A tyrosine, with a second one right beside it, marks a strand of the target, a monooxygenase from Mycobacteriaceae. The site spans this strand, its neighbors and a nearby helix, and the binder is a 73-residue minibinder. All structures and binding effects here come from computation, not from laboratory measurement.

Target: MSIHADRAATVGVVLMKSEEAQAVVEYCRDCDPSITVTDCGTYFLLQSTGDIRIPLPEVAEYLGKPLGLSRFLVVMSTYYGRVQTTDDEFVVTPEVTQFEGVQGAPAR

Starting binder: SKEEVEELKKKAREIVKKSPKISPEHREKIVRHMVYLLREEGVSVKYLISNVKVIVDAYDKHPGPWKVILPNQ

Modelled complex:
């Protein structure tokens, strides 16, 4: 069975290993296990088939000190998806793929 | 400093150029992002070079399309 590896990720977030990245991983493990975490050696790869939402105040509880968006964005290397940020939350959502159903219209 | 910015640009460009999966347009976006972090967040050149290597590794090993956050498009 390979559902996790197969249909995966419509979003991804790469975090350089750091105390901040570790705190994010611990948050995900406890609070959002739908996020797949892969240890890639020098970085963690977070993936999901839906949104990845990282509420910074909640991660800060795991970190043991405040975590602001600017610091989080230093730790985050690259991503795929559509990013939306506030001072309190980093969100990546799937990009909508527009179907070209006019030509080559799919059968039902 | 100006010297650090030029060092960062040179090293980052060398690293991103090694990956055939990163378009010329994305290379410059990555470099601009690194320069922003150096100037506005005070992040060391050493850390930023490591960050660029991570980005290249992610592009090489995982499907994309990968992006970086730019400070004002």
């Amino acid at each position: 069975m390979s559902i996790h590896a197969d249909r995966a990720a419509t979003v991804g977030v790469v975090l350089m290993k750091s105390e901040e990245a570790q705190a994010v991983v611990e948050y995900c493990r406890d609070c959002d296990p739908s996020i797949t975490v892969t240890d890639c050696g020098t970085y963690f790869l977070l993936q999901s088939t839906g949104d990845i939402r990282i509420p910074l105040p909640e991660v800060a509880e795991y970190l043991g000190k405040p975590l602001g968006l600017s610091r989080f964005l230093v730790v985050m290397s690259t991503y795929y998806g559509r990013v939306q940020t506030t001072d309190d939350e980093f969100v990546v959502t799937p990009e909508v793929t527009q179907f070209e159903g006019v030509q080559g219209a799919p059968a039902r | 400093s100006k010297e650090e910015v030029e060092e960062l640009k040179k090293k980052a460009r060398e690293i991103v150029k090694k990956s055939p999966k990163i378009s010329p347009e994305h290379r410059e976006k990555i470099v601009r992002h690194m320069v922003y972090l150096l100037r506005e967040e005070g992040v060391s050149v050493k850390y930023l070079i490591s960050n660029v290597k991570v980005i290249v590794d992610a592009y090489d090993k995982h499907p994309g399309p990968w992006k970086v956050i730019l400070p004002n498009q």

Each candidate is made from, and compared with, the best design so far, called the reference. Edits always name binder residues.

## Candidate 1

What does E3K/G64S do? E3, in the first helix, has no steady target contact, and loop residue G64 only grazes the target's Y80.

Prediction: Binding is stronger, and this becomes the reference. S64 packs against Y80, while K3 stays out of contact. The added packing is a plausible cause, though neither edit is tested alone.

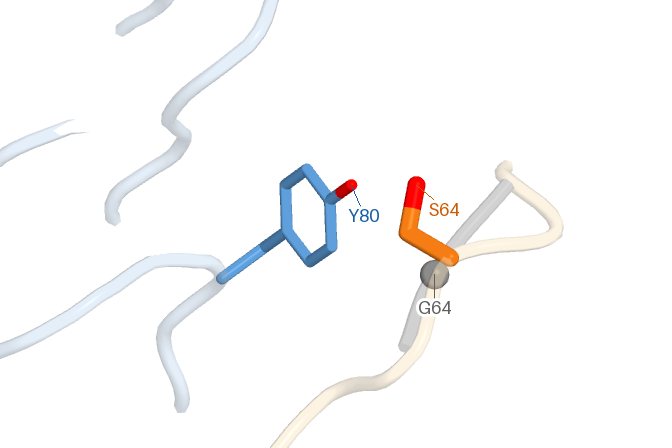
G64S beside the target's Y80, with the old side chain gray, the new one orange and target residues blue. In every panel, a dashed line is a polar contact in that particular model; the text counts only contacts that most of the models share.

## Candidate 2

How does A58T/P65Q/W66S fare? A58, in the third helix, brushes the target's V14, Y43 and T78. In the following loop, P65 rests on the target's Y80, and W66 on its V14, L45, T78, Y79 and Y80.

Prediction: The edits destabilize the complex and are dropped. The pose shifts, and although Q65 still meets Y80, S66 holds no steady contact and T58 adds little. Serine probably cannot cover the surface that the broad tryptophan ring does.

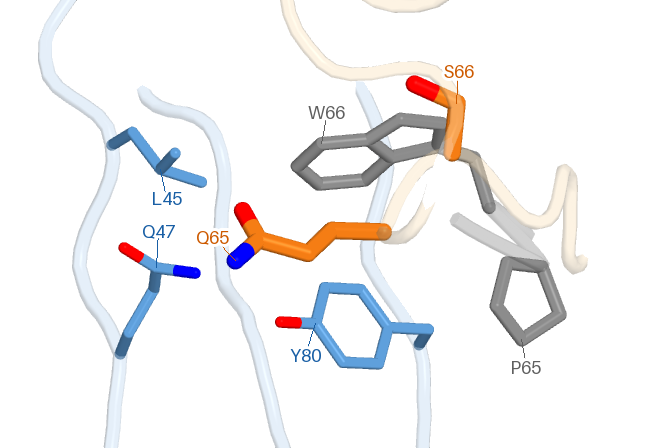
W66S and P65Q near the target's L45, Q47 and Y80, with the old binder laid onto the new pose.

## Candidate 3

What about A58V/S64K/K67N? A58 lightly touches the target's V14, Y43 and T78, and S64 lies against its Y80. Loop residue K67 bonds through its backbone to the target's T78 and Y79, packs on Y79, hydrogen-bonds to the G81 backbone and forms a salt bridge with E95.

Prediction: The effect is positive, giving a new reference. V58 packs where alanine only brushed, K64 adds a hydrogen bond to the target's A9 backbone, and binder Y59 settles on T78. N67 keeps the backbone bonds but loses G81 and E95. Fuller nonpolar packing may contribute, and the salt bridge appears dispensable.

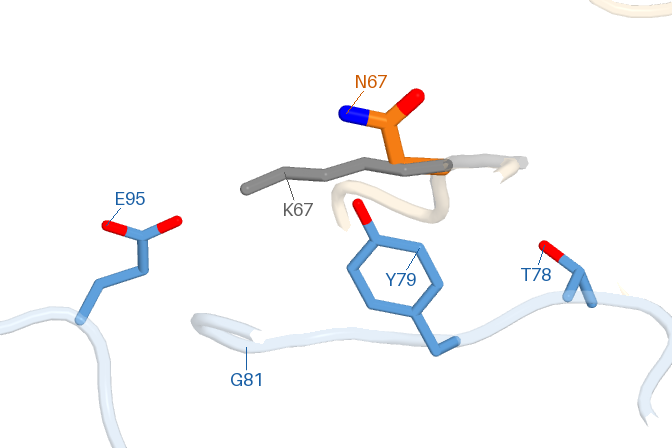
K67N with the target's T78, Y79, G81 and E95.

## Candidate 4

What follows from V54E/I55L/K64D? In the third helix, V54 contacts the target's M16 and Y43, and I55 its S77 and T78. K64 reaches the target's A9 and Y80.

Prediction: Binding is far weaker, and the reference stands. No reliable pose emerges, so new contacts cannot be read. Burying glutamate's charge against methionine and tyrosine could be costly, but the other edits may share the blame.

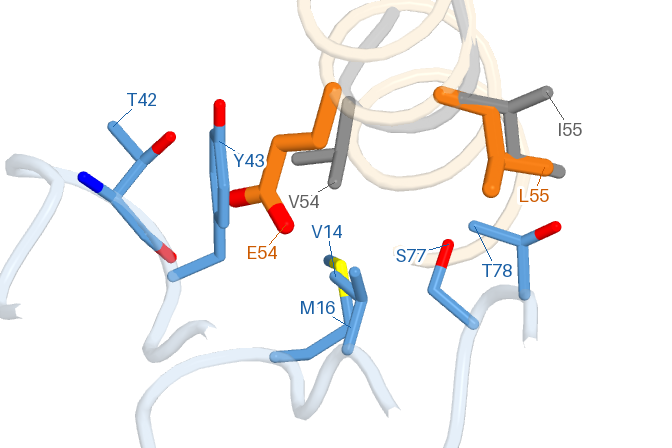
V54E and I55L laid onto the earlier pose, near the target's M16, Y43, S77 and T78.

## Candidate 5

Does E41W/I55N change anything? Loop residue E41 leans on the target's V74, and I55 on its S77 and T78.

Prediction: Binding is about the same, so neither edit is kept. W41 covers the target's S70 as well as V74, and N55 hydrogen-bonds to S77, but binder residues 55, 58 and 59 stop packing on T78. Gains and losses may cancel.

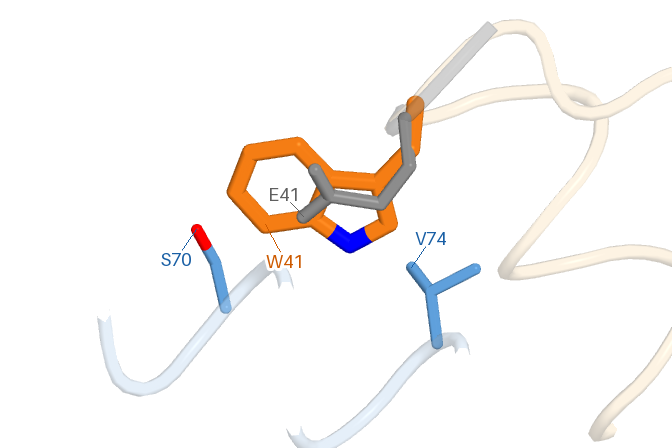
E41W beside the target's S70 and V74.

## Candidate 6

Where does E41V/V43L/K64F lead? Binder loop residues E41 and V43 both touch the target's V74, while K64 bonds to its A9 backbone and packs on Y80.

Prediction: The effect is strongly negative, and the edits are discarded. V41 hardly reaches V74, L43 stays on it, and F64 keeps Y80 without the hydrogen bond. Binder V54 loses the target's M16, and I55 and Y59 lose T78. The bulkier residues may unseat the third helix, though no single edit is isolated.

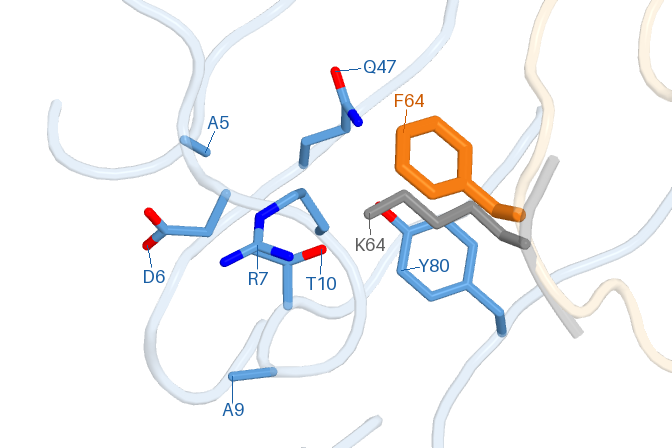
K64F among the target's D6, R7, A9, Q47 and Y80.

## Candidate 7

What happens with Y59V/P65E? Y59, in the third helix, packs on and hydrogen-bonds to the target's T78, and P65 rests on its Y80.

Prediction: The effect is neutral, leaving the reference in place. V59 has no steady contact, and E65 just skims the target's Y79 and Y80. Neither original side chain seems essential.

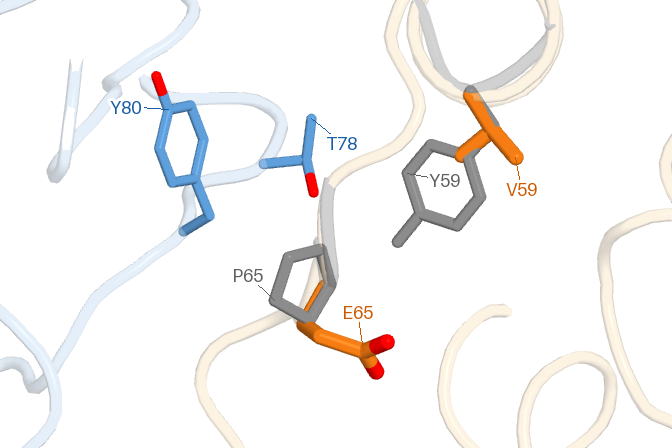
P65E and Y59V with the target's T78 and Y80.

## Candidate 8

How does Y47F/N51D compare? In the third helix, Y47 packs on the target's M16 and V74 and bonds to the V74 backbone. N51 contacts the target's M16 and S77, hydrogen-bonding to the serine.

Prediction: Binding is essentially unchanged, and the edits are left behind. F47, lacking the hydroxyl, retains only M16, and binder Y59 stops packing on T78. D51 reproduces asparagine's contacts, probably because it is similar in shape and can also accept a hydrogen bond.

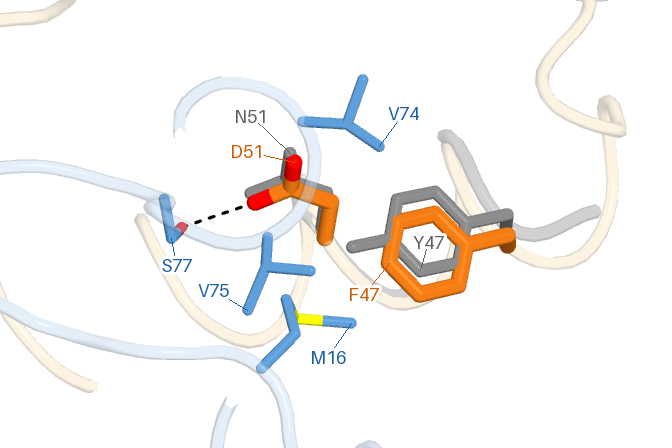
N51D and Y47F near the target's M16, V74 and S77.

## Candidate 9

What comes of E41A/S50Y/V58A? E41 sits on the target's V74, S50 in the third helix grazes its M16, and V58 packs on its V14, Y43 and T78.

Prediction: Binding is weaker, so the reference stays. Y50 gains packing on the target's M16 and T42 and a bond to the T42 backbone, but both alanines make only glancing contact, and binder Y59 no longer packs on T78. Underfilling the space at 58 is a likely contributor.

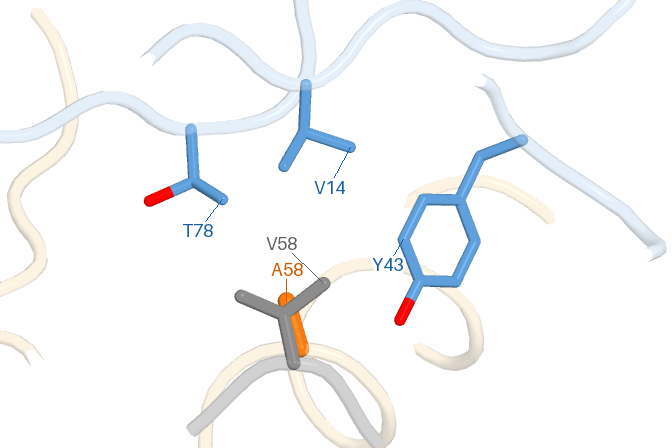
V58A facing the target's V14, Y43 and T78.

## Candidate 10

What does D57E/H62F/V68I bring? D57, in the third helix, packs on and hydrogen-bonds to the target's Y43. In the loop, H62 touches the target's L45, and V68 skims its S77, T78 and Y79.

Prediction: There is little change, and nothing is carried forward. E57 keeps the packing without the bond, F62 spans Y43 and L45, and I68 remains marginal. Binder I55 loses T78. The extra aromatic contact may simply offset these losses.

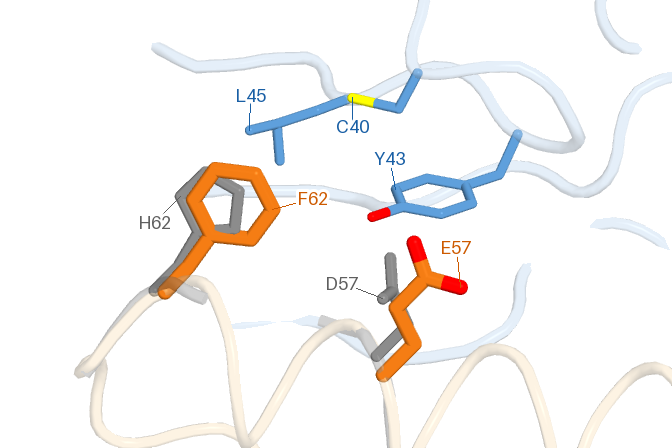
H62F and D57E with the target's C40, Y43 and L45.

## Candidate 11

What is the effect of H33R/E41D? H33, in the second helix, makes no steady target contact, and E41 lies against the target's V74.

Prediction: The pair stabilizes the complex and becomes the reference. R33 hydrogen-bonds to the target's L73 backbone, while D41 barely meets its R71 and binder E40 takes over on V74. N67 gains a bond to the target's Y79 and V68 packs on T78, although V58 loses T78 and I69 stops packing on M76 and Y79. Arginine's reach may help, but so may the rearrangement.

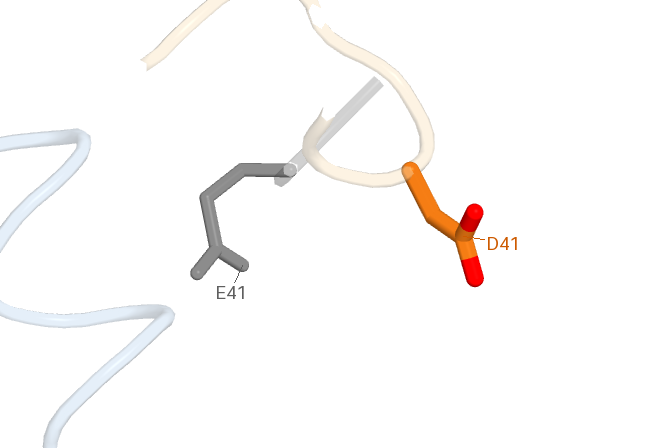
E41D with the old binder laid onto the new pose, and no target residue close enough to draw.

## Candidate 12

How does Y47V/V58E turn out? Y47 contacts the target's M16 and V74, including a bond to the V74 backbone, and V58 packs on its V14 and Y43.

Prediction: The effect is negative, and both edits are set aside. V47 hardly touches its old partners. E58 packs on the target's V14, Y43 and L45 and hydrogen-bonds to Y43, while binder E40 and Y59 lose their contacts. A charge in this largely nonpolar spot may cost more than its bonds return.

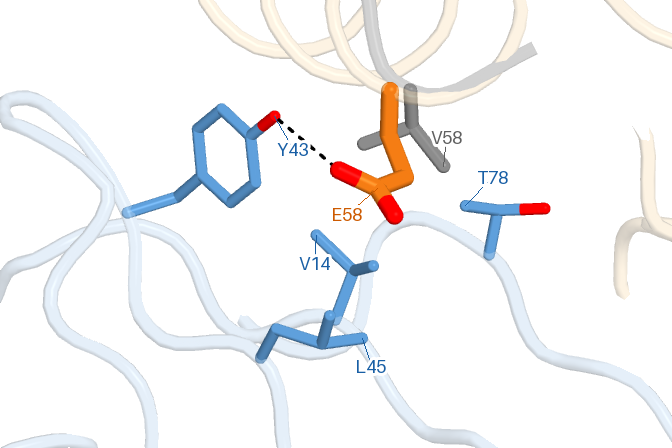
V58E among the target's V14, Y43, L45 and T78.

## Candidate 13

What about R33L/L37F/N67E? R33 bonds to the target's L73 backbone, and L37, also in the second helix, packs on its V74. N67 bonds to the target's T78 and Y79 and packs on Y79.

Prediction: Binding weakens, and the reference is retained. L33 has no steady contact, while F37 touches both L73 and V74. E67 keeps its backbone bonds but loses the additional one to Y79. Binder I69 trades its own bond to Y79 for packing, and V68 and L70 lose some packing. The missing hydrogen bonds, especially arginine's, may explain the decline.

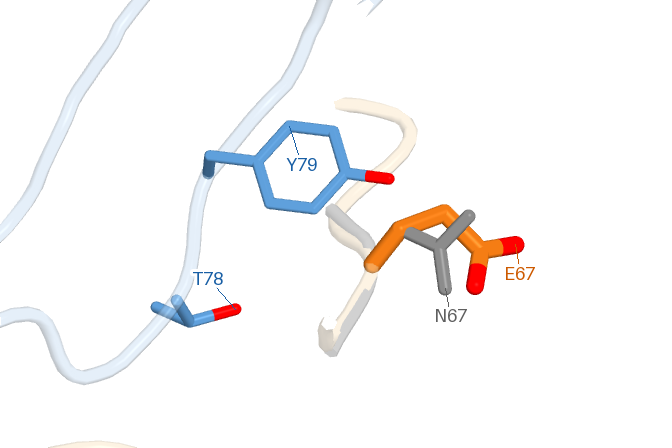
N67E beside the target's T78 and Y79.

## Candidate 14

What does Y47V/K64L/P71W do? Y47 lies on the target's M16 and V74. K64 now bonds to the target's D6 and A9 backbones and packs on D6 and Y80, while loop residue P71 touches its V83.

Prediction: Binding holds roughly level, and the edits are not adopted. V47 grazes M16, L64 keeps only Y80, and W71 has no steady contact. New bonds from binder N51 to the target's V74 backbone and from H62 to its Y43 may compensate. Tolerance of Y47V here points toward V58E in candidate 12, and suggests that losing lysine's bond does not by itself explain candidate 6.

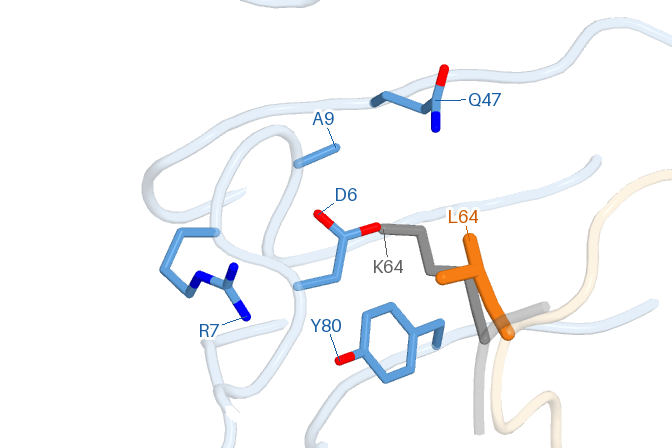
K64L near the target's D6, R7, A9, Q47 and Y80.

## Candidate 15

How does D57V/V68P/Q73E fare? D57 packs on and bonds to the target's Y43, V68 rests on its T78, and the terminal Q73 brushes its L73.

Prediction: No clear difference appears, so the reference remains. V57 still packs on Y43, but P68 and E73 lack steady contacts, and binder I55 and Y59 lose T78. Binder H62 now bonds to Y43, and R33 to the target's M76 and S77 backbones, perhaps making up the difference.

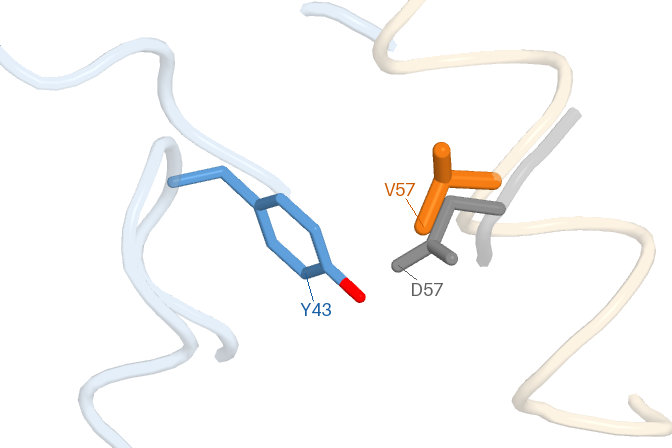
D57V beside the target's Y43.

## Candidate 16

What follows from H26E/N67K? H26, in the second helix, has no steady target contact, and N67 holds the target's T78 and Y79.

Prediction: The effect is neutral, and neither edit is kept. E26 stays out of contact. K67 restores the bond to the target's G81 backbone and the salt bridge with E95, but loses asparagine's additional bond to Y79, and binder I69 loses its bond there too. The two arrangements seem about equally suitable.

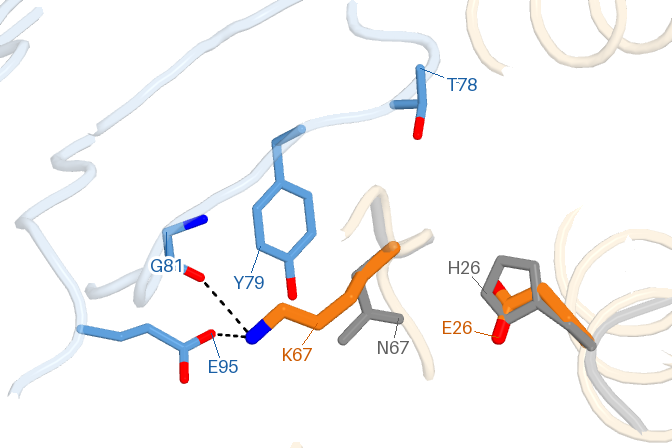
N67K and H26E, with the target's T78, Y79, G81 and E95 drawn.

## What this target wants

Candidate 11 is the best design overall, carrying E3K/H33R/E41D/A58V/G64K/K67N. Its predicted binding is far stronger than the start's, and its interface is modelled with confidence.

Final binder: SKKEVEELKKKAREIVKKSPKISPEHREKIVRRMVYLLREDGVSVKYLISNVKVIVDVYDKHPKPWNVILPNQ

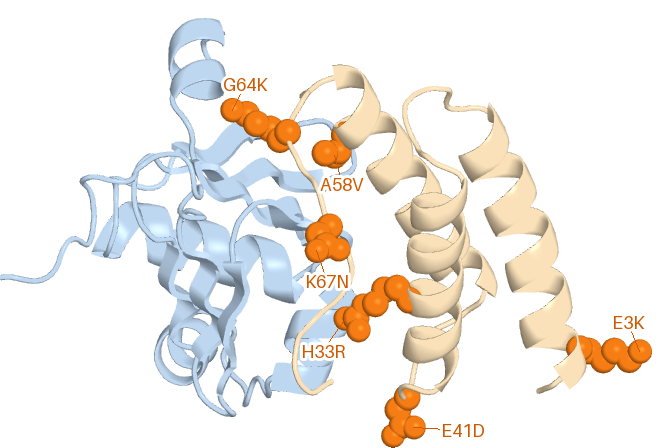
The final complex, with the target pale blue, the binder pale orange and side chains that differ from the start as orange spheres.

The predictions favor a nonpolar core, with binder V54 and V58 against the target's V14, M16 and Y43, and a large aromatic, W66, spanning its V14 and T78 to Y80. Beside these, the backbone at binder position 67 bonds along the target's strand at T78 and Y79, with either asparagine or lysine as the side chain. On the target's helix, they favor a long hydrogen-bond donor, R33, reaching the L73 backbone, with binder L37 and V43 on V74.

Lysine at binder position 64 appears in the best design, though leucine is tolerated, as are changes at 47, 51, 57, 59 and 62. The predictions disfavor candidates with glutamate at 54, 58 or 67, small residues at 58 or 66, leucine at 33, or aspartate or phenylalanine at 64. Each of these comes with other edits, so its individual role remains an inference.